Side-chain preferences of a nanobody against a bacterial DUF7660 domain-containing protein

Target, the DUF7660 domain-containing protein: MDLHEQINLVDSNKKLAEFVEALQNDLLSNPEDWENTRLDLFLEAMAAWVHSMENVYKNTGGEFPNQPSWKMIADILYAAKGYE

Starting nanobody (VHH): QVQLQESGGGLVQPGGSLRLSCAASGFKLEFHIMSWVRQAPGEGREWVSAIIVSEGNTYYADSVKGRFTIARDNVKNTLYLLMDSLKSDDTAVYYCARDQYSGKSYSQAYIWGQGTQVTVSS

Computed backbone of the complex, before any changes:
């Protein structure tokens, strides 16, 4: 199952764990598709994306939730693969 | 070079439909929060829709909810806005936007397309 299809199914801790395992396998198999192959770059991209995500709520007048959904966590992890 | 190019705007009658496209180059849409933003003459910018990484993680402004649908084609690297039941109040220039993170600043910046005009008039 492609990562972009699997991410839409992440609605539990079990599904998140499976998605993280799939991300790891994707890195090992297709490193050329990753922008952020080193851990420091991955964490940098993750932090940048997380800082950026609340702007959707600010721009739309919504309130940033105090608790992330399982899907939001998967979004963060997937974005860190290719966020520039 | 990161670029966004909108297309698909035009003149439609109230109740009509349009599909806007935003072709992205220089980056992959699927890893970014992508938004549609509109600006009517003499008005500020209004964020009308956004799609986060997963396709089920979307936002719509109350003014367009139930009428507009944001979609993304990762193979074509193209963002869409499907607009139904158009009203005169929807007349605006529509931009697609990508966040621009500098890595050194927490200030929000955006990369914008050139915009496409949507005019709803009888």

The site was largely helical. It offered hydrophobic surface at target Trp49, Val56, Tyr78 and Ala79, polar groups at Asn8, Asn55 and Asp75, and a terminal loop containing Tyr83. The nanobody met it with all three complementarity-determining regions (CDRs) and framework Trp47. Residues are numbered sequentially along each chain, without an antibody numbering scheme.

All structures and binding outcomes were computed rather than measured. Each mutant was made from the best design so far and compared with it, and only improvements were carried forward.

1. Under Q108S, interaction with the target was predicted to be essentially unaffected. In CDR3, Gln108 had rested against target Asn55 and hydrogen-bonded to it, whereas the shorter serine hardly reached that residue. This suggested that the contact contributed little on balance. Gln108 was retained.

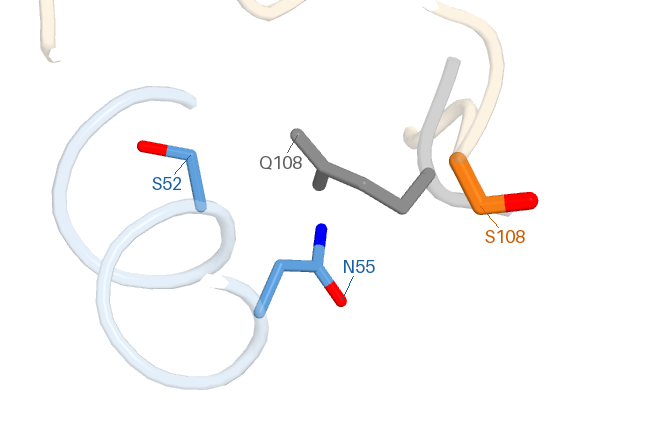
Q108S beside target Ser52 and Asn55, with the old side chain in gray, the new one in orange and target residues in blue. Throughout, dashed lines are the polar contacts of just the one model drawn; some don't hold up in repeat predictions, and the text doesn't count them.

2. With I33M, computed binding came out about equal to that of the best design so far. Ile33 in CDR1 lay against target Trp49, Met53 and Val56. Methionine covered the same hydrophobic patch and also reached target Ser52, without evident benefit, so isoleucine stayed.

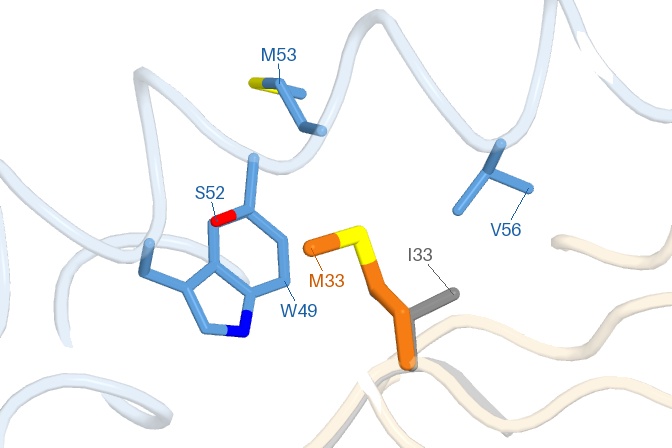
I33M with target Trp49, Ser52, Met53 and Val56.

3. In the predictions, the E55S mutant seemed to bind more strongly than the best design so far, and it was carried forward. This CDR2 position kept its backbone hydrogen bond to target Asn8, and serine added a hydrogen bond to target Asp75. A small hydroxyl group probably suited the neighbourhood of that aspartate better than another carboxylate. Nearby, binder Asn57 gained a hydrogen bond to target Lys71, although binder Val53 lost much of its packing.

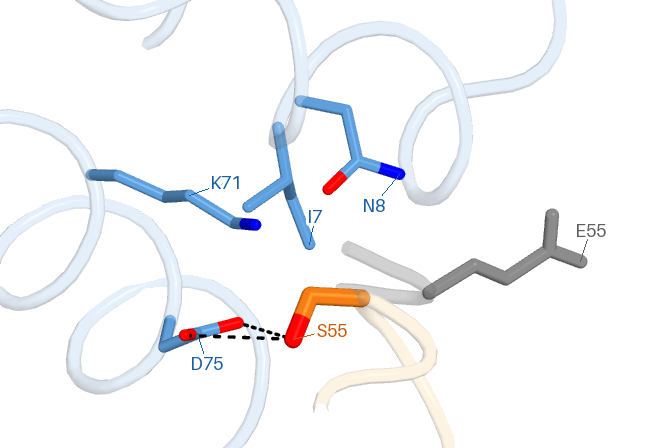
E55S with target Ile7, Asn8, Lys71 and Asp75.

4. The S55P mutant looked like a worse binder when modelled, and Ser55 was kept. Proline lay against target His4 and Asn8 but made neither of serine's hydrogen bonds, and the bond from binder Asn57 to target Lys71 also disappeared. Proline donates no hydrogen bonds and restricts the backbone, which may have prevented CDR2 from fitting these polar groups.

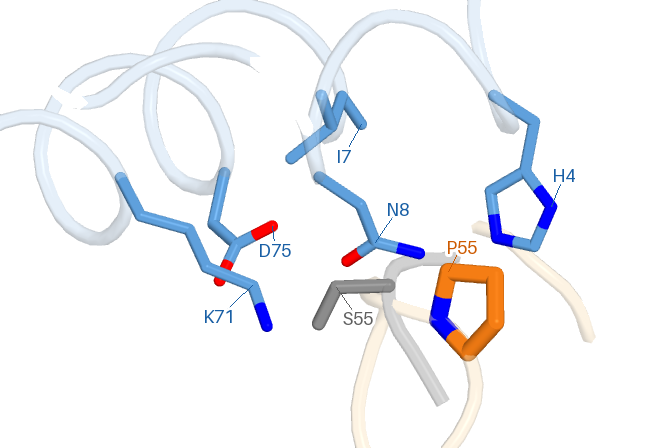
S55P with target His4, Ile7, Asn8, Lys71 and Asp75.

5. In mutant N57E, predicted binding was preserved. The hydrogen bond from Asn57 in CDR2 to target Lys71 became a salt bridge, but the new carboxylate also sat near target Asp75. Attraction and repulsion plausibly cancelled, and Asn57 remained.

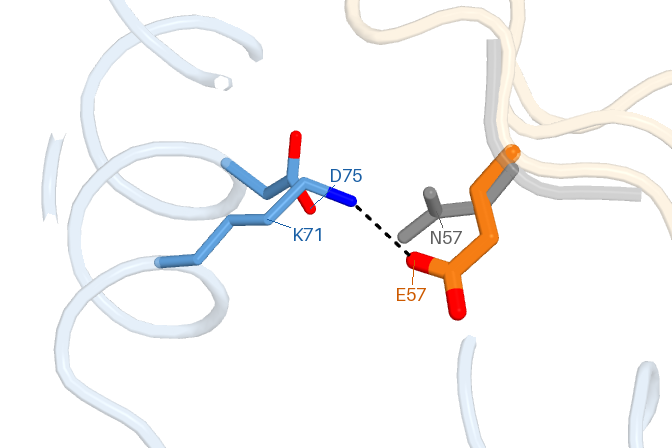
N57E with target Lys71 and Asp75.

6. Under G103R, interaction with the target was predicted to be favoured, and the mutation was adopted. Gly103 in CDR3 had made no stable contact, and arginine only grazed target Glu44 and Ala47, while binder Tyr106 lost contact with target His51. A positive charge near Glu44 may have helped, but such marginal contacts did not clearly explain the gain.

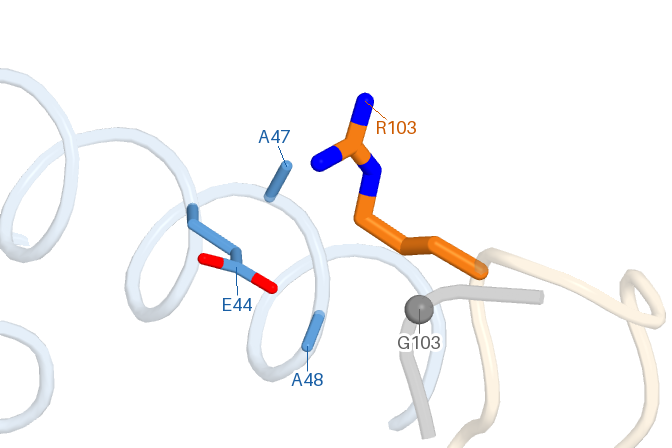
G103R with target Glu44, Ala47 and Ala48.

7. With I52D, computed binding came out weaker than for the best design so far, and Ile52 was kept. This CDR2 isoleucine had leaned on target Trp49. Aspartate gave up that contact and brought a negative charge close to target Asp75, while binder Ser55 lost its backbone bond to target Asn8. Lost hydrophobic packing and charge repulsion probably both contributed.

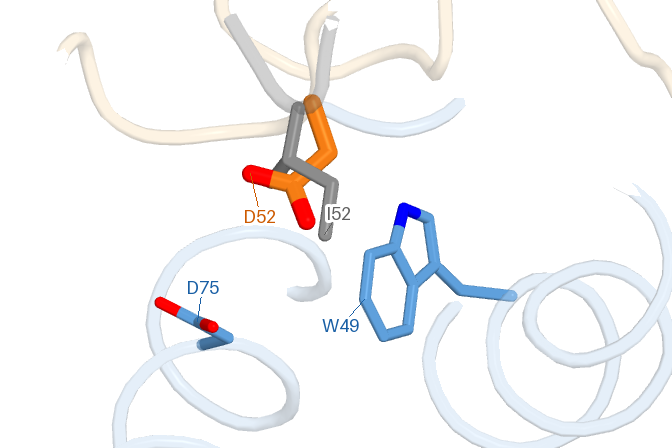
I52D with target Trp49 and Asp75.

8. As modelled, the S54F mutant seemed to bind more strongly, and it became the best design so far. Ser54 in CDR2 had hydrogen-bonded to target Asp75 and touched Tyr78, whereas phenylalanine spread across target Ile7, Trp49, Asp75, Tyr78 and Ala79. Filling this largely hydrophobic pocket apparently outweighed the loss of the bonds from binder positions 54 and 55 to Asp75. Elsewhere, binder Glu30 gained a hydrogen bond to target His4, and binder Arg98 a salt bridge to target Glu84.

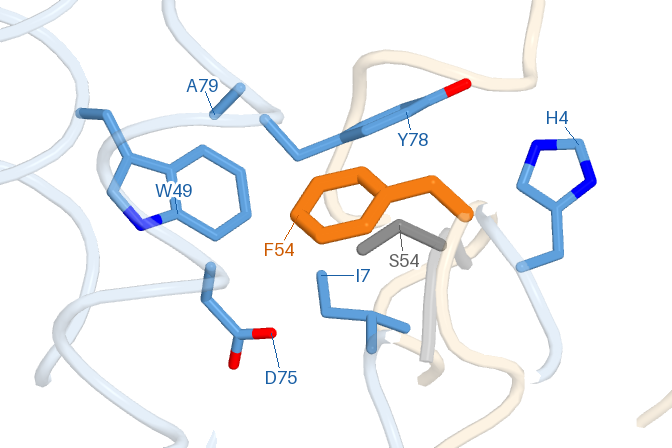
S54F with target His4, Ile7, Trp49, Asp75, Tyr78 and Ala79.

9. The Q108D mutant looked like a poorer binder in the predictions and was set aside. Binder Gln108 had packed against and hydrogen-bonded to target Ser52 and Asn55, whereas aspartate made no lasting contact. The salt bridge from binder Arg98 to target Glu84 was also lost. Because serine had been tolerated here in an earlier background, the negative charge was a likelier cause than shortening alone.

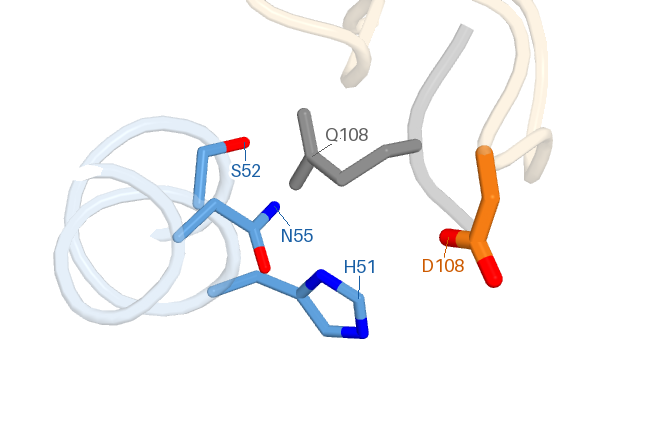
Q108D with target His51, Ser52 and Asn55.

10. In mutant F27D+N57S, predicted binding was enhanced, and both mutations were carried forward. Phe27 in CDR1 had only brushed target Glu84, and aspartate placed a like charge near target Glu35 and Glu84. In CDR2, Ser57 kept asparagine's hydrogen bond to target Lys71. Binder Tyr101 gained a backbone-to-backbone hydrogen bond with target Glu84, while binder Gln108 lost its bond to target Ser52. Contacts at the mutated positions did not explain the improvement, and neither mutation could be credited separately.

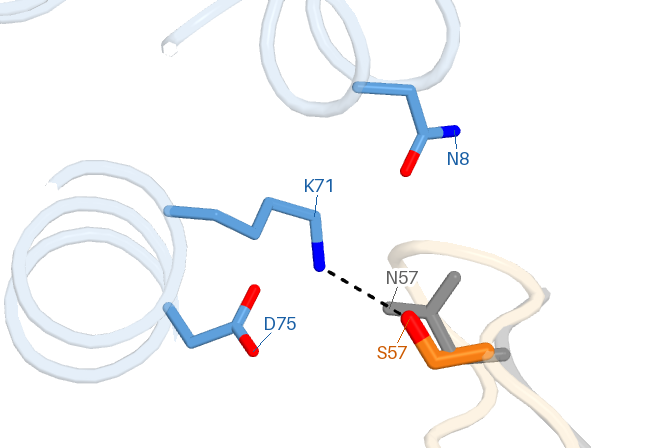
N57S with target Asn8, Lys71 and Asp75.

11. Under F54L, interaction with the target was predicted to be strongly disfavoured, and Phe54 stayed. Leucine still touched target Asp75, Tyr78 and Ala79 but no longer reached Ile7 or Trp49. Binder Glu30 also lost its packing against target Tyr78, and binder Arg98 its salt bridge. Hydrophobicity alone appeared insufficient for a pocket that the broad, flat ring had spanned.

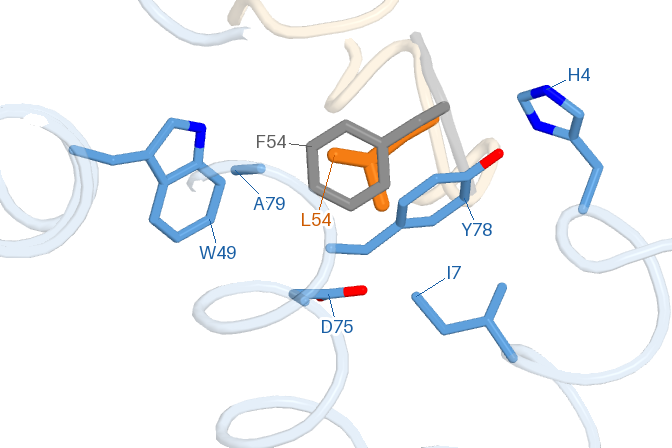
F54L with target His4, Ile7, Trp49, Asp75, Tyr78 and Ala79.

12. With F54S, computed binding came out weaker, and the reversion was not kept. Of the ring's contacts, serine retained only target Tyr78. Binder Ser55 recovered its hydrogen bond to target Asp75, but binder His32, Arg98 and Tyr101 lost contacts with target Glu84. The result again pointed to the value of the ring, although the contacts left it unclear why leucine had cost more than serine.

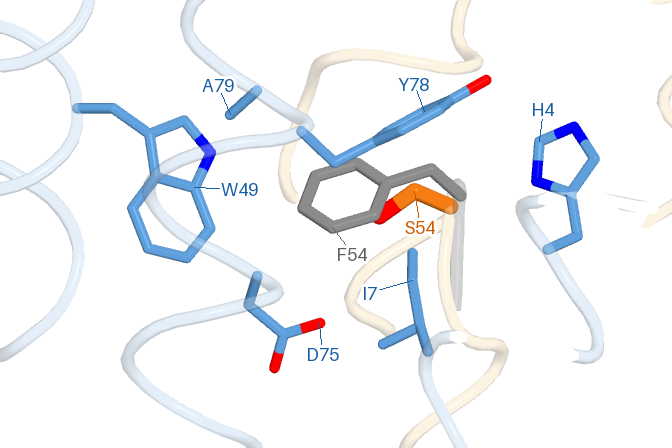
F54S with target His4, Ile7, Trp49, Asp75, Tyr78 and Ala79.

13. The F31H mutant seemed, by prediction, to bind less strongly than the best design so far, and Phe31 was retained. Both rings at this CDR1 position lay against target Tyr78, Lys81 and Gly82, so no lost contact accounted for the difference. The smaller, more polar imidazole may have been less suited to burial against this surface.

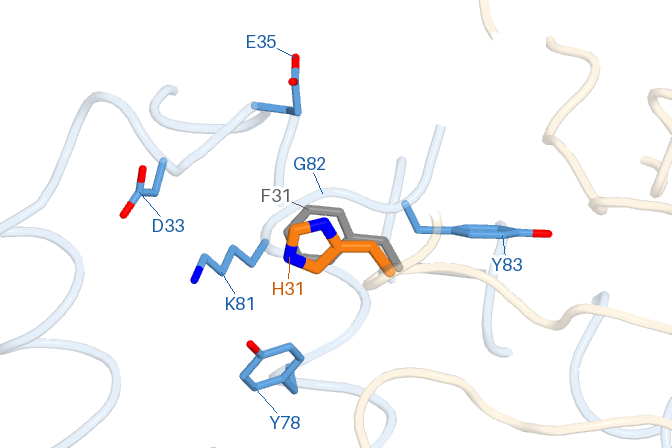
F31H with target Asp33, Glu35, Tyr78, Lys81, Gly82 and Tyr83.

14. The S55V mutant looked like a far worse binder when modelled and was discarded. Valine touched target Ile7 but lacked the backbone hydrogen bond to target Asn8. Binder Ser57 lost its bond to target Lys71, and binder Arg103 lost a salt bridge that it had by then formed with target Glu44. Branching close to the backbone may have disturbed the shape of CDR2, as inferred for proline's ring.

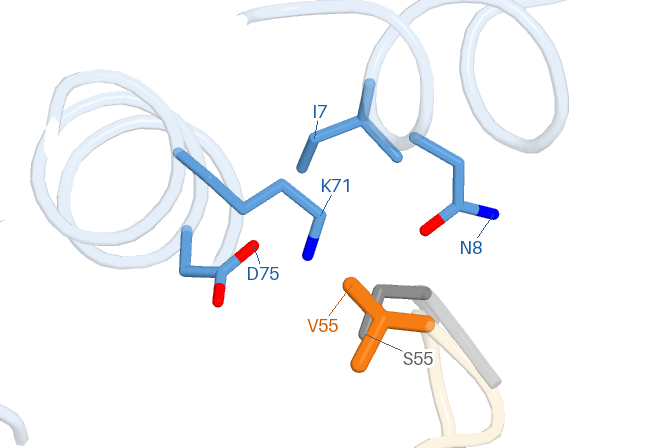
S55V with target Ile7, Asn8, Lys71 and Asp75.

15. In mutant Y59F, modelled binding was preserved. Either aromatic residue at this CDR2 position rested on target Val56, Tyr57 and Thr60, suggesting that the hydroxyl was dispensable. With no gain, Tyr59 remained.

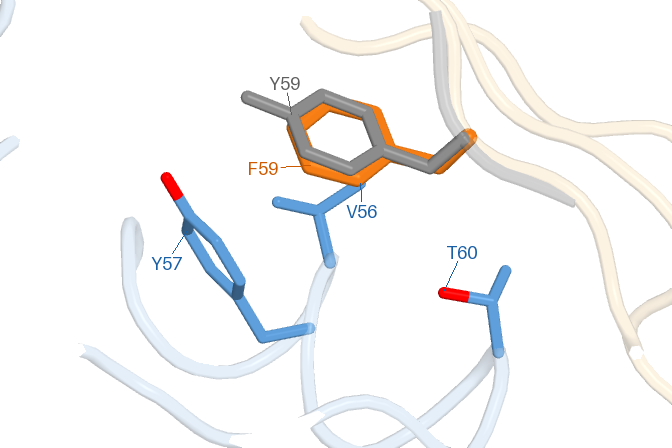
Y59F with target Val56, Tyr57 and Thr60.

16. Under R103K, interaction with the target was predicted to be largely unaffected, and Arg103 was kept. Lysine lay against target Glu44 as arginine had, but without the salt bridge. A long, positively charged side chain in this part of CDR3 therefore seemed sufficient, even without a close ion pair.

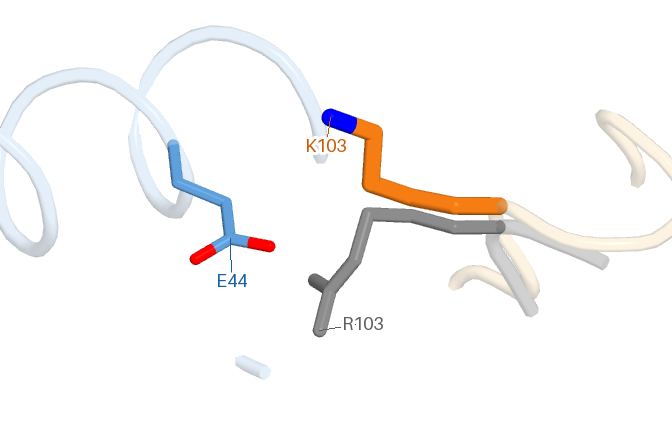
R103K with target Glu44.

17. With E30L, computed binding came out about level with the best design so far, and Glu30 stayed. This CDR1 glutamate had hydrogen-bonded to target His4 and Tyr78 and packed against the latter, while leucine scarcely touched either. Those bonds may have only just repaid the cost of removing water from a carboxylate.

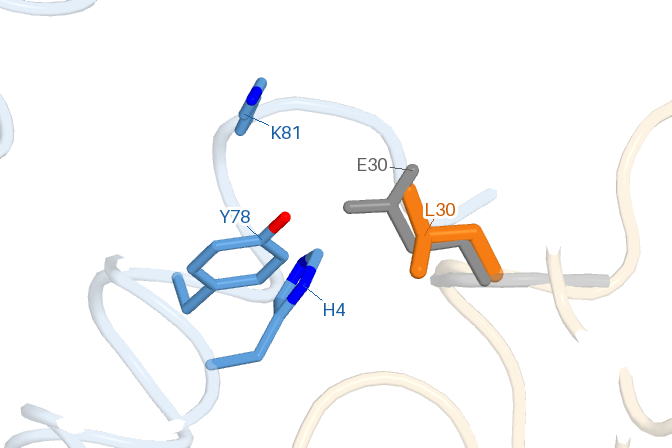
E30L with target His4, Tyr78 and Lys81.

The best design overall was mutant 10, which carried F27D+S54F+E55S+N57S+G103R relative to the starting nanobody. It was predicted to bind far better than the start, and its interface was modelled with confidence.

Final nanobody: QVQLQESGGGLVQPGGSLRLSCAASGDKLEFHIMSWVRQAPGEGREWVSAIIVFSGSTYYADSVKGRFTIARDNVKNTLYLLMDSLKSDDTAVYYCARDQYSRKSYSQAYIWGQGTQVTVSS

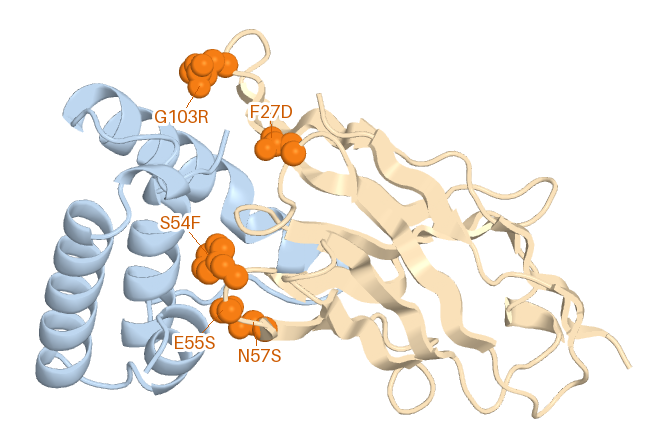
The final complex, with the target in pale blue, the binder in pale orange and the side chains that differ from the start as orange spheres.

The predictions favoured a binder with hydrophobic anchors on the surface around target Trp49 and Tyr78. Binder position 54 did best with phenylalanine, which reached target Ile7 and Trp49 where leucine and serine fell short. Beside it, binder Ile52 was preferred to aspartate, and in CDR1 Phe31 was preferred to histidine. Binder position 55 favoured a small serine that kept the backbone hydrogen bond to target Asn8.

Around these anchors the predictions allowed more freedom. Binder position 103 favoured a long, basic side chain near target Glu44, while position 33 accepted isoleucine or methionine and position 59 tyrosine or phenylalanine. Every residue tried at binder position 57 kept a polar link to target Lys71, and the side-chain hydrogen bonds of binder Glu30 and Gln108 appeared dispensable. Binder Asp27 was favoured only as tested alongside Ser57. The changes to avoid, on these predictions, were loss of the ring at binder position 54, proline or valine at 55, histidine at 31, and aspartate at 52 or 108.